Scientist: The surface this binder covers is a patchwork of helices and loops, with hydrophobic side chains, charged groups and exposed backbone. It belongs to an amidohydrolase-related domain-containing protein from Actinomycetes.

The target sequence is: MTRRTVRHVVDTHHHVGALSIGAAEERPTASVSRDHVDTHHAMLDRFGMTACAVMPGLQYERPYGIVNTREVNDAIAAYRKRSPRFLAALGTVEPLHGLALCREELDRMVDELGLDGVVWHTRYQGVAVSDQRMHALIDEATARGLPCYVHMFAESNLEAPWMFADLARDHPDATIVALDAFSASTQIQYVMDLADRFDNILFDTAICFPLLRPLDTFVTRFGSERLMFGTDSYADPVSYNVPAVMEELLASEMDAEHLENVFWRTFCRVFPAADKALQALDTPEENL

The starting design, a 93-residue minibinder, is: GREFLRRMMRQLMDAMEDIMEEFERHGRHHRHGRAREIAQDPFMKILNKALAVLYFFKEDSDDMSEDDEELLERFESMIDKFFDFMNRNFFGQ

Predicted complex (target, then binder):
């Protein structure tokens, strides 16, 4: 069977750090910059991926509050610089730290660290997606030109898909990327409703569950310009780093233009500064 | 294609083993409250990927080799073991 060929494959949902708090013996924030670069490169090479965005794992403990958040953002900014294949880096701010501290950190993320976006995993950060503190932080990120990555999960009381509707409606200038959007069959109808009602929300493919081919359905209804390839890979454990969603994309009804959008062009629309760097890279062959 | 699926099945069997081993070393200290919820989450993510790979492998089953049937049996057996582990450790037996 002839493999479909796209110009680039960018994994937009690629965590540095551990999937589990107990997997590393060190503090998660201290270990973000450990020698995981070769691990991430091996994953990209193994599955024929050109590049990725990098973001922290958000499962870390925060016994020192804002200090831990600053350590995480410092580490991801430093990590981004270790490879030309890390095309964007996202940091985070903790809604529970309060708006004043979050504003200070957002300024630092842009002005000192050069981070490209903000990521939230609100079930680990102790707030609902629809919390008023999240509304405030979406505004603050948007004012700074930062795309907003927000994890979605219907099985969580804090990350439910219907909580995204108010964010999208009340922040029409925000770029909101719903991570894990296709991870549960129970949230697919809400994802379709969000896409139908709002233009400012995009969706990634990480941990997509393939029943009824939801990505084909999405592209048939809405096109591919708000769909981004992501895998939810972590630095640890390496064995978790499989891009199961590639099978849905490779088996899809999508034409070549749709596949180019999903695998890389949508990413470049969200992160325009990455386009030139991406075009300078070669896409590796699969390493079976 | 089928070779990608075989690779992913082998890796996910390793992931299931790795996270169970990690839990035996450290995760039992997180049996209650928010710590338990955090410890459970990696298991749910691994399971979701494993079930997705299983779905695609079986969808394409018309001409499976004997080696493929053996790999599938091992993978399903590991998923069963993984479910049993999760039931024992997260659902109060």
């Amino acid at each position: 069977m002839t493999r479909r060929t796209v110009r680039h494959v960018v994994d937009t949902h690629h965590h540095v750090g551990a999937l589990s708090i107990g997997a590393a013996e060190e503090r998660p924030t201290a270990s973000v910059s450990r020698d995981h670069v070769d691990t991430h490169h091996a994953m990209l090479d193994r599955f024929g991926m050109t590049a990725c965005a990098v973001m922290p794992g958000l499962q870390y403990e925060r016994p020192y509050g804002i200090v831990n958040t600053r350590e995480v953002n410092d580490a991801i900014a430093a990590y981004r610089k270790r490879s030309p294949r890390f095309l964007a880096a996202l940091g985070t701010v903790e809604p529970l730290h309060g708006l004043a501290l979050c504003r200070e950190e957002l300024d630092r993320m842009v002005d000192e660290l050069g981070l490209d976006g903000v990521v939230w995993h609100t079930r680990y950060q102790g707030v609902a997606v629809s919390d008023q503190r999240m509304h405030a932080l979406i505004d603050e990120a948007t004012a700074r030109g930062l795309p907003c990555y927000v994890h979605m999960f219907a099985e969580s009381n804090l990350e439910a898909p219907w909580m995204f509707a108010d964010l999208a409606r009340d922040h029409p200038d925000a770029t909101i990327v719903a991570l894990d959007a296709f991870s549960a069959s129970t949230q697919i109808q809400y994802v379709m409703d969000l896409a139908d009602r709002f233009d400012n929300i995009l969706f990634d493919t990480a941990i997509c569950f393939p029943l009824l081919r939801p990505l084909d359905t999405f592209v048939t209804r809405f096109g591919s310009e708000r769909l981004m390839f992501g895998t939810d890979s972590y630095a640890d454990p390496v064995s978790y780093n499989v891009p199961a969603v590639m099978e849905e994309l490779l088996a899809s009804e999508m034409d070549a233009e749709h596949l180019e959008n999903v695998f890389w062009r949508t990413f470049c629309r969200v992160f325009p500064a990455a386009d030139k760097a991406l075009q300078a890279l070669d896409t590796p062959e699969e390493n079976l | 294609g089928r070779e990608f699926l075989r690779r992913m099945m082998r890796q996910l069997m390793d992931a299931m083993e790795d996270i169970m081993e990690e839990f035996e070393r450290h995760g039992r200290h997180h049996r209650h409250g928010r710590a338990r919820e955090i410890a459970q989450d990696p298991f749910m993510k691994i399971l979701n990927k494993a079930l997705a790979v299983l779905y695609f492998f079986k969808e394409d089953s018309d001409d499976m080799s004997e080696d493929d049937e053996e790999l599938l049996e091992r993978f399903e057996s590991m998923i069963d073991k993984f479910f049993d582990f999760m039931n024992r450790n997260f659902f109060g037996q």

How do they meet?

Colleague: Every structure and outcome here is a computed prediction, untested by experiment. The binder's first helix runs past target F47, V242 and S239, and its second past target Y124, Y240 and P210. Each candidate is made from and compared with the incumbent, the best design so far.

Scientist: Do E22->Q and P42->N together improve recognition of the target?

Colleague: No, predicted recognition worsens sharply. In the incumbent, E22 on the first helix hydrogen-bonds to target S20, and P42 on the second rests against target L19 and S20. The candidate cannot be placed reliably on the target, so its contacts offer no explanation, and neither edit can be blamed alone.

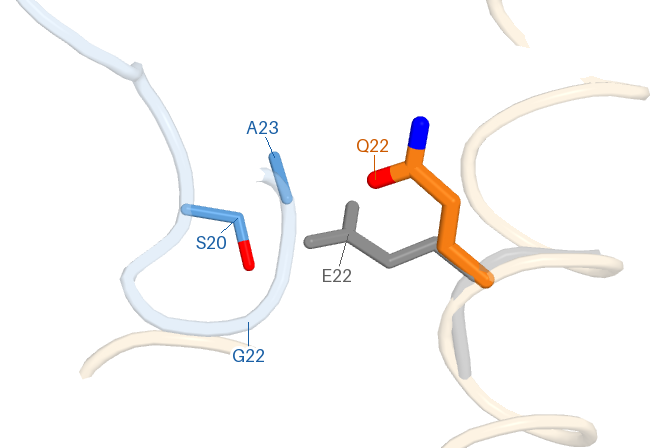
E22->Q near target S20, G22 and A23, with the candidate overlaid on the earlier pose, the old side chain gray, the new one orange and target residues blue. In every panel, a dashed line is a polar contact in that particular model; the discussion ignores those that don't recur across predictions.

Scientist: Does the R7->S candidate lose or gain affinity?

Colleague: Neither, by prediction. On the first helix, R7 lies against target R46, positive beside positive. Serine replaces that with a hydrogen bond, while binder E22 loses its bond to target S20. The starting design stays.

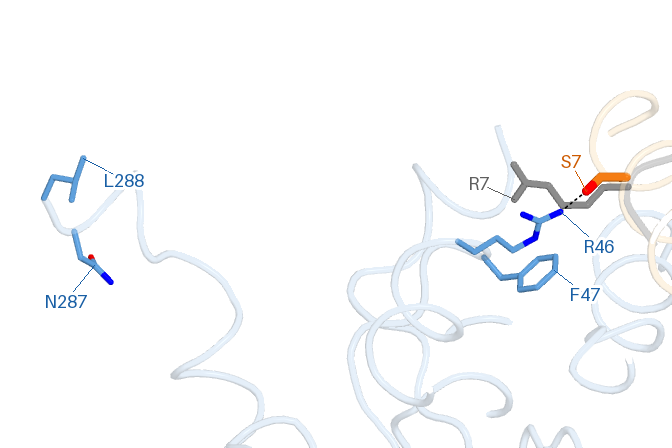
R7->S beside target R46, F47, N287 and L288.

Scientist: What happens to binding with M44->R?

Colleague: It is predicted to go up. M44, on the second helix, has no consistent partner, whereas arginine reaches target F153. Its long side chain and flat charged tip suit aromatic rings, which may outweigh the nearby positive charge of target R123. Binder E22 loses its bond to target S20, and binder D41 its packing against target Y124, yet this candidate becomes the incumbent.

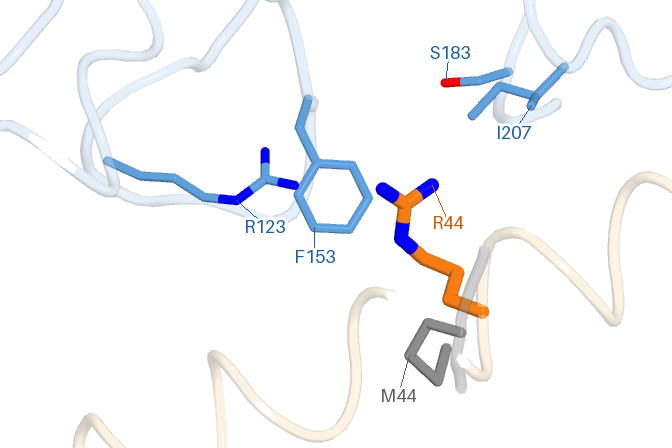
M44->R among target R123, F153, S183 and I207.

Scientist: Does R7->E weaken or strengthen the grip?

Colleague: Neither, the modelled grip is essentially unchanged. Glutamate turns repulsion from target R46 into a salt bridge. However, the incumbent's R7 hydrogen-bonds to that residue's backbone and pairs with target E286, so gains and losses may cancel. R7 stays.

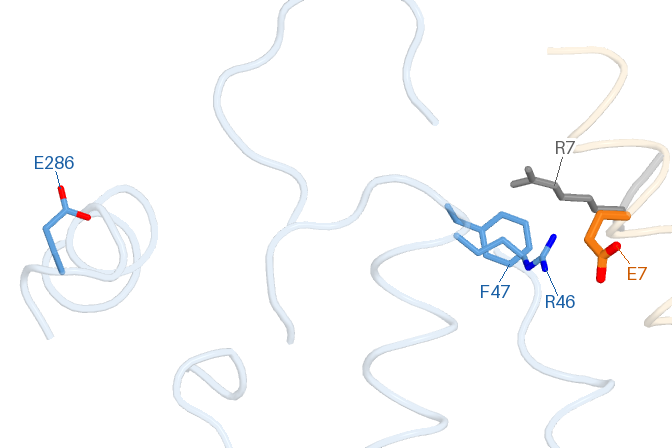
R7->E near target R46, F47 and E286.

Scientist: If we introduce K45->D and L51->V, should the binder improve?

Colleague: No, expect a steep decline. Both sit on the second helix. K45 forms a salt bridge with target D232, where aspartate puts negative beside negative. Valine loses leucine's contact with target F209, and binder K49 loses hydrogen bonds to the backbone of target T231 and V242. Charge reversal is a plausible cause, though this pair does not isolate it.

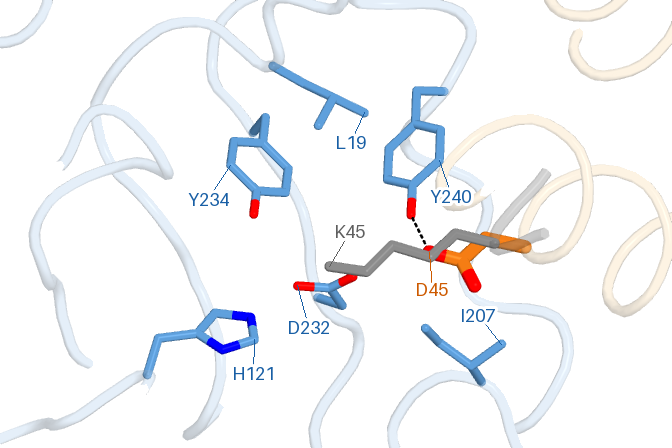
K45->D among target L19, H121, I207, D232, Y234 and Y240.

Scientist: Does I38->V confer better recognition?

Colleague: No, predicted recognition is unaffected. Either side chain on the second helix leans against target Y124, suggesting that isoleucine's extra carbon adds little. The incumbent stands.

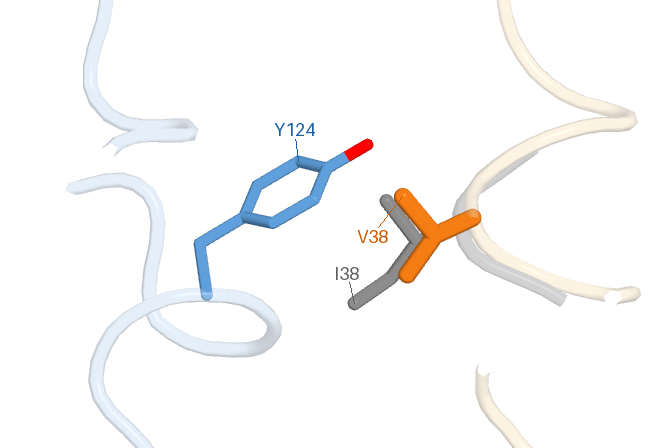
I38->V beside target Y124.

Scientist: With F4->W and A52->F, is affinity lost or gained?

Colleague: The candidate loses predicted affinity. On the first helix, F4 touches target F47 and N287, while tryptophan meets target E247 instead. On the second, phenylalanine at 52 extends alanine's contact with target P210 to C208, A244, V245 and E248. Binder L5, M8 and Q11 each lose a contact, so added bulk at either site may displace the first helix. Neither edit is kept.

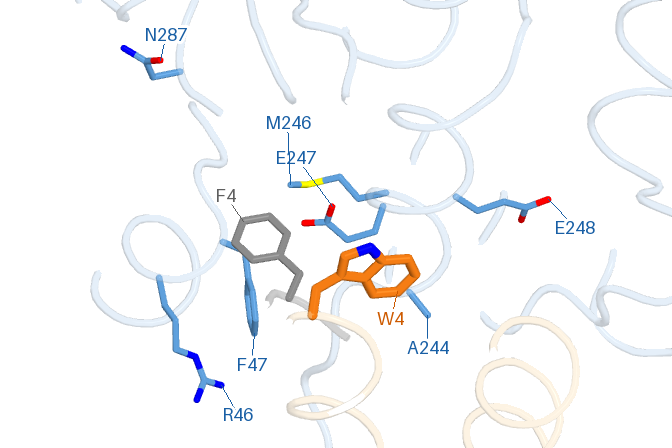
F4->W with target R46, F47, A244, M246, E247, E248 and N287.

Scientist: What does E59->P do to binding?

Colleague: Predicted binding stays put. The second helix gives up a salt bridge to target R213, and proline finds no lasting partner. That bridge appears dispensable, but the edit offers no advantage and is dropped.

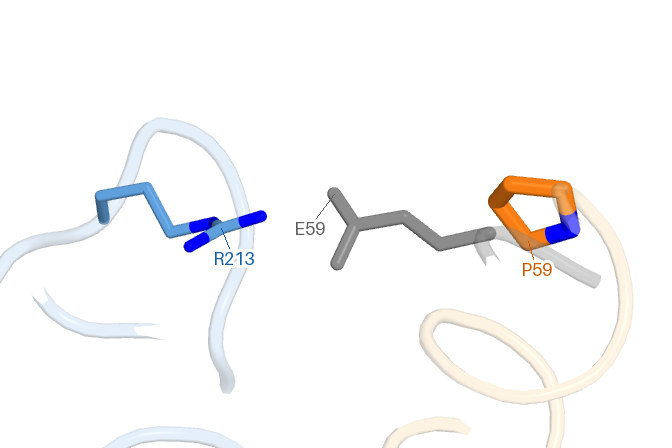
E59->P near target R213.

Scientist: Do Q11->D and A52->L loosen or tighten the grip?

Colleague: They tighten it, as modelled. On the first helix, aspartate converts glutamine's hydrogen bond with target R46 into a salt bridge, while still touching target S239 and V242. Leucine at 52 reaches beyond target P210 to C208, A244 and V245, a largely nonpolar patch. Charge pairing, fuller packing or both could be responsible. Both edits join R44 in the new incumbent.

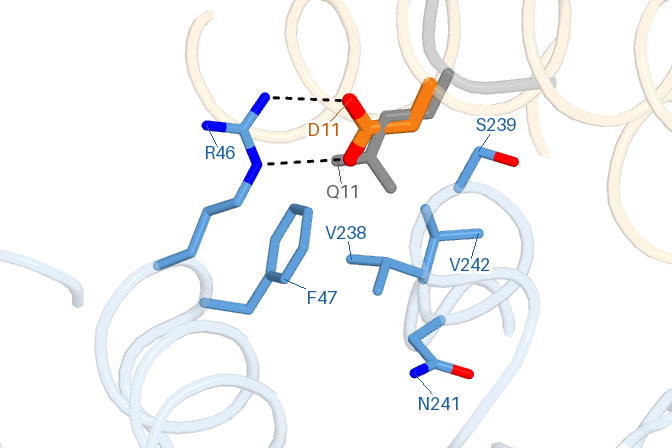
Q11->D among target R46, F47, V238, S239, N241 and V242.

Scientist: Should we expect improvement from D11->S with A15->L?

Colleague: No, expect a large decline. Serine loses the bridge to target R46 and only grazes target S239 and V242. One turn along, leucine adds contact with target P237 but lacks the backbone hydrogen bond that A15 makes to target S239. Binder R7 also loses contacts with target R46 and F47. Lost charge pairing or crowding could each unsettle this helix.

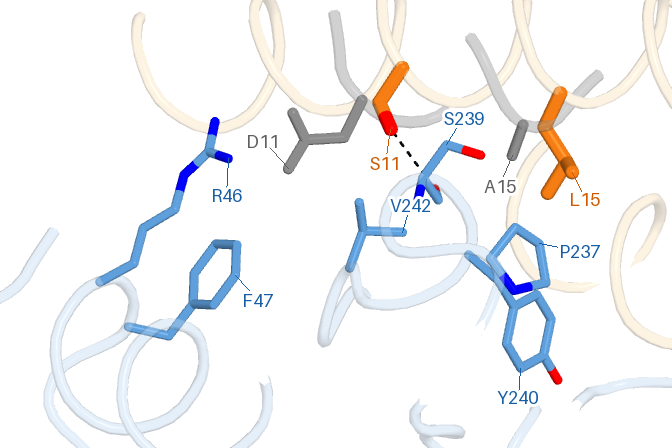
D11->S and A15->L with target R46, F47, P237, S239, Y240 and V242.

Scientist: Do H26->N and H29->K improve recognition?

Colleague: No, computed recognition is about the same. Neither histidine, late in the first helix, holds onto the target. Asparagine gains a hydrogen bond to the backbone of target G22 without evident benefit, and lysine remains unengaged. The incumbent stays.

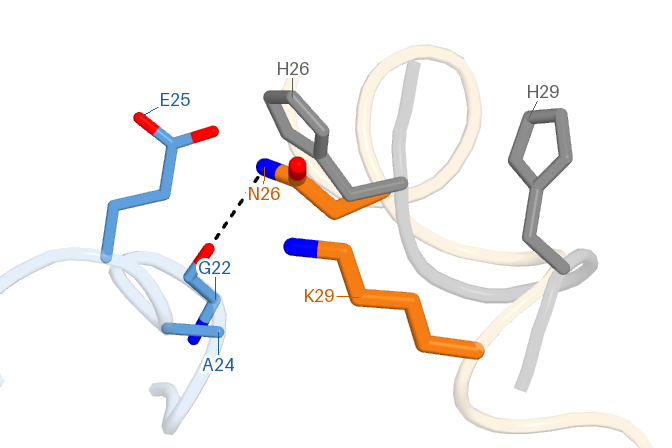
H26->N and H29->K near target G22, A24 and E25.

Scientist: Does a candidate with F56->L and E76->I gain or lose affinity?

Colleague: Neither gain nor loss is predicted. On the second helix, F56 lies across target R213, E247, E248 and A251, and the smaller leucine retains only the glutamates. Position 76, on the third helix, has no stable target contact in either form. Neither edit carries forward.

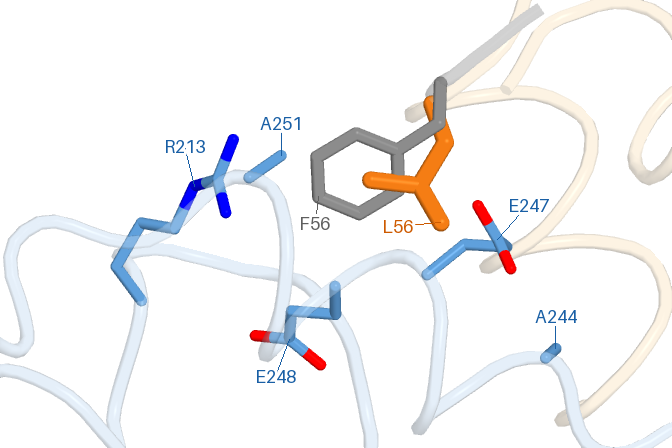
F56->L among target R213, A244, E247, E248 and A251.

Scientist: What happens to binding with F56->L alone?

Colleague: It is expected to hold steady. Leucine again keeps target E247 and E248 while giving up R213 and A251. The aromatic ring seems unnecessary, and E76->I probably masks no penalty in the paired candidate. F56 stays.

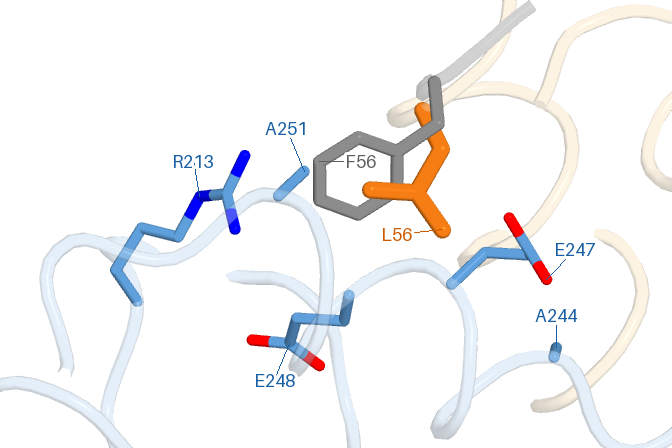
F56->L as a single edit, with target R213, A244, E247, E248 and A251.

Scientist: Does I19->D weaken or strengthen the hold?

Colleague: It greatly weakens the predicted hold. I19, on the first helix, only brushes target S20. Aspartate meets target I21 and P237 and hydrogen-bonds to S239, but binder D11 loses its packing against target S239 and V242, and binder F4 leaves target R3. Perhaps isoleucine supports the binder's own helix packing, or the new charge is costly to bury. The contacts alone do not settle it.

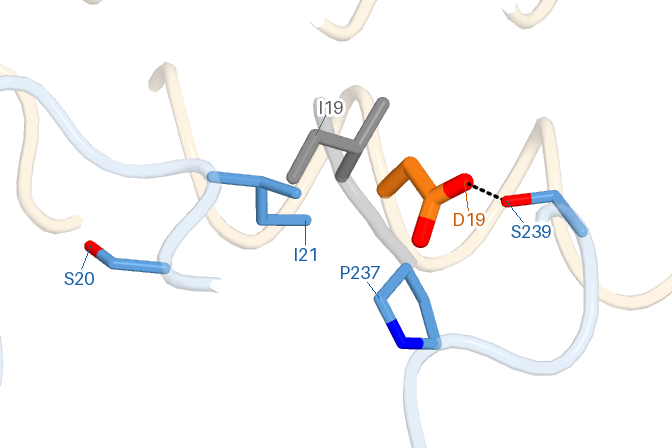
I19->D near target S20, I21, P237 and S239.

Scientist: If we introduce D11->N and A15->R, should we expect a better binder?

Colleague: No, expect a much poorer one. Asparagine resembles aspartate in shape but is neutral, and it keeps target S239 while losing the bridge to R46. Arginine at 15 reaches target P237 and, like leucine, lacks the backbone bond to target S239. Again charge loss at 11 accompanies bulk at 15, so their effects cannot be separated.

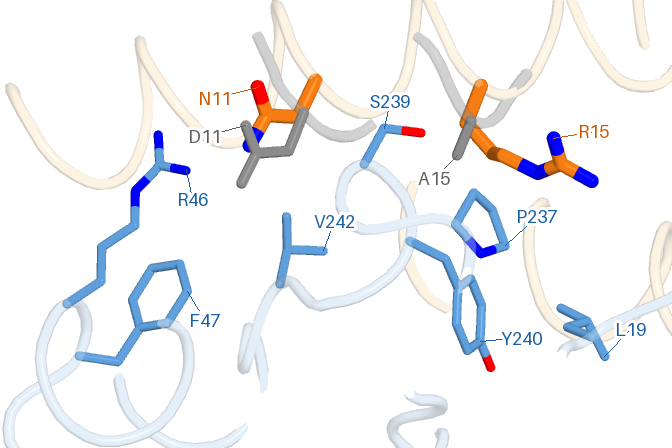
D11->N and A15->R with target L19, R46, F47, P237, S239, Y240 and V242.

Scientist: Does K45->I confer improved recognition?

Colleague: No, predicted recognition falls steeply. Lysine lies along target I207 and Y240 and pairs its charge with D232, whereas isoleucine retains only I207. Binder K49 also loses packing against target Y240, and binder D18 its bond to target S239. This single edit suggests that the site needs a long, positive side chain, which also fits the result for the pair containing K45->D.

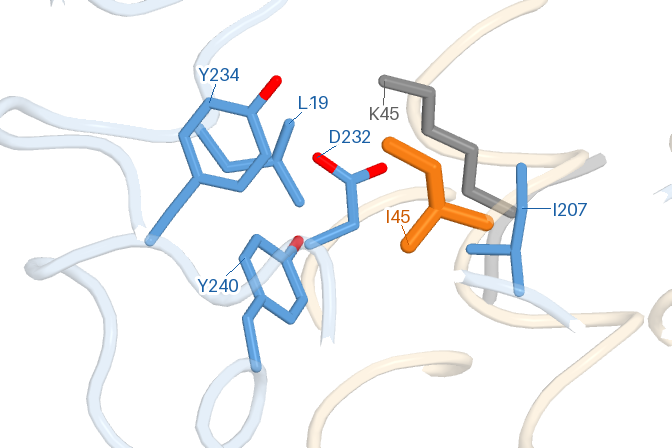
K45->I among target L19, I207, D232, Y234 and Y240.

Scientist: Does H26->N alone lose or gain affinity?

Colleague: Neither, in the prediction. Where histidine has no regular partner, asparagine touches target A23, rather than bonding to G22 as it does alongside H29->K. This looks like a loose edge of the interface, and the incumbent stands.

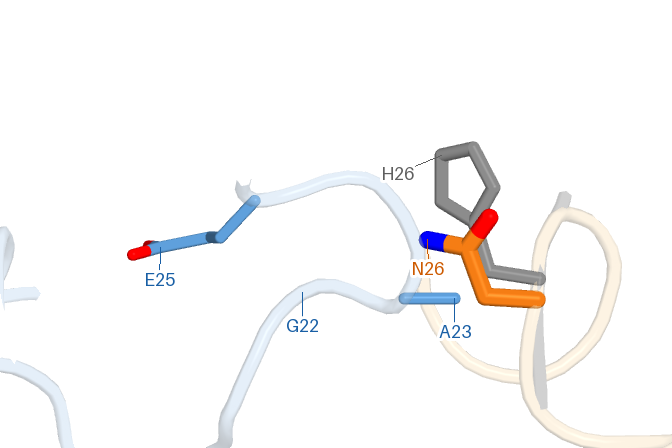
H26->N near target G22, A23 and E25.

Scientist: Which design comes out best overall?

Colleague: The one carrying Q11->D, M44->R and A52->L. It is predicted to be far better than the start, with a confidently modelled interface.

Its sequence is: GREFLRRMMRDLMDAMEDIMEEFERHGRHHRHGRAREIAQDPFRKILNKALLVLYFFKEDSDDMSEDDEELLERFESMIDKFFDFMNRNFFGQ

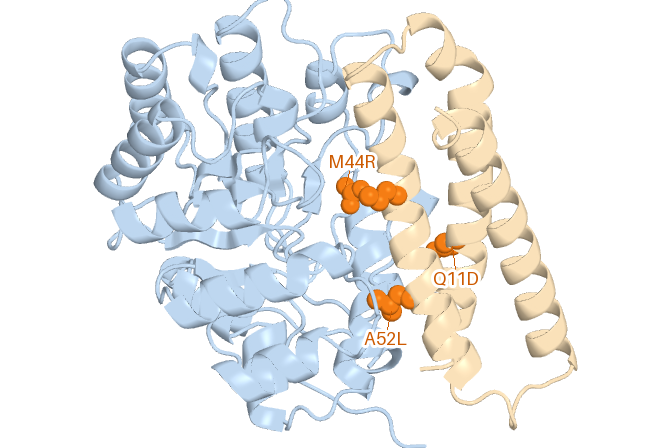
The whole final complex, with the target pale blue, the binder pale orange and the side chains from Q11->D, M44->R and A52->L as orange spheres.

Scientist: What does this target want from a binder?

Colleague: The predictions favor two helices that combine matched charges with well-fitted nonpolar contacts. On the binder's second helix, single edits support lysine at 45, pairing with target D232, and arginine at 44, against target F153. Aspartate at binder position 11, facing target R46, and leucine at 52, against target C208, P210, A244 and V245, are favored as a pair. Binder K49 bonds to the target's backbone, and binder F4 and M8 supply hydrophobic contact around target F47, though none of these is varied alone.

The predictions disfavor giving up the binder's lysine at 45 or putting aspartate in place of its hydrophobic I19. Paired edits also argue, less specifically, against neutralizing 11 while enlarging A15, placing bigger aromatics at 4 and 52, or replacing E22 and P42 together. Binder positions 7, 26, 29, 38, 56, 59 and 76 tolerate the edits tried without benefit, so an extra hydrogen bond or salt bridge does not by itself mean better predicted binding.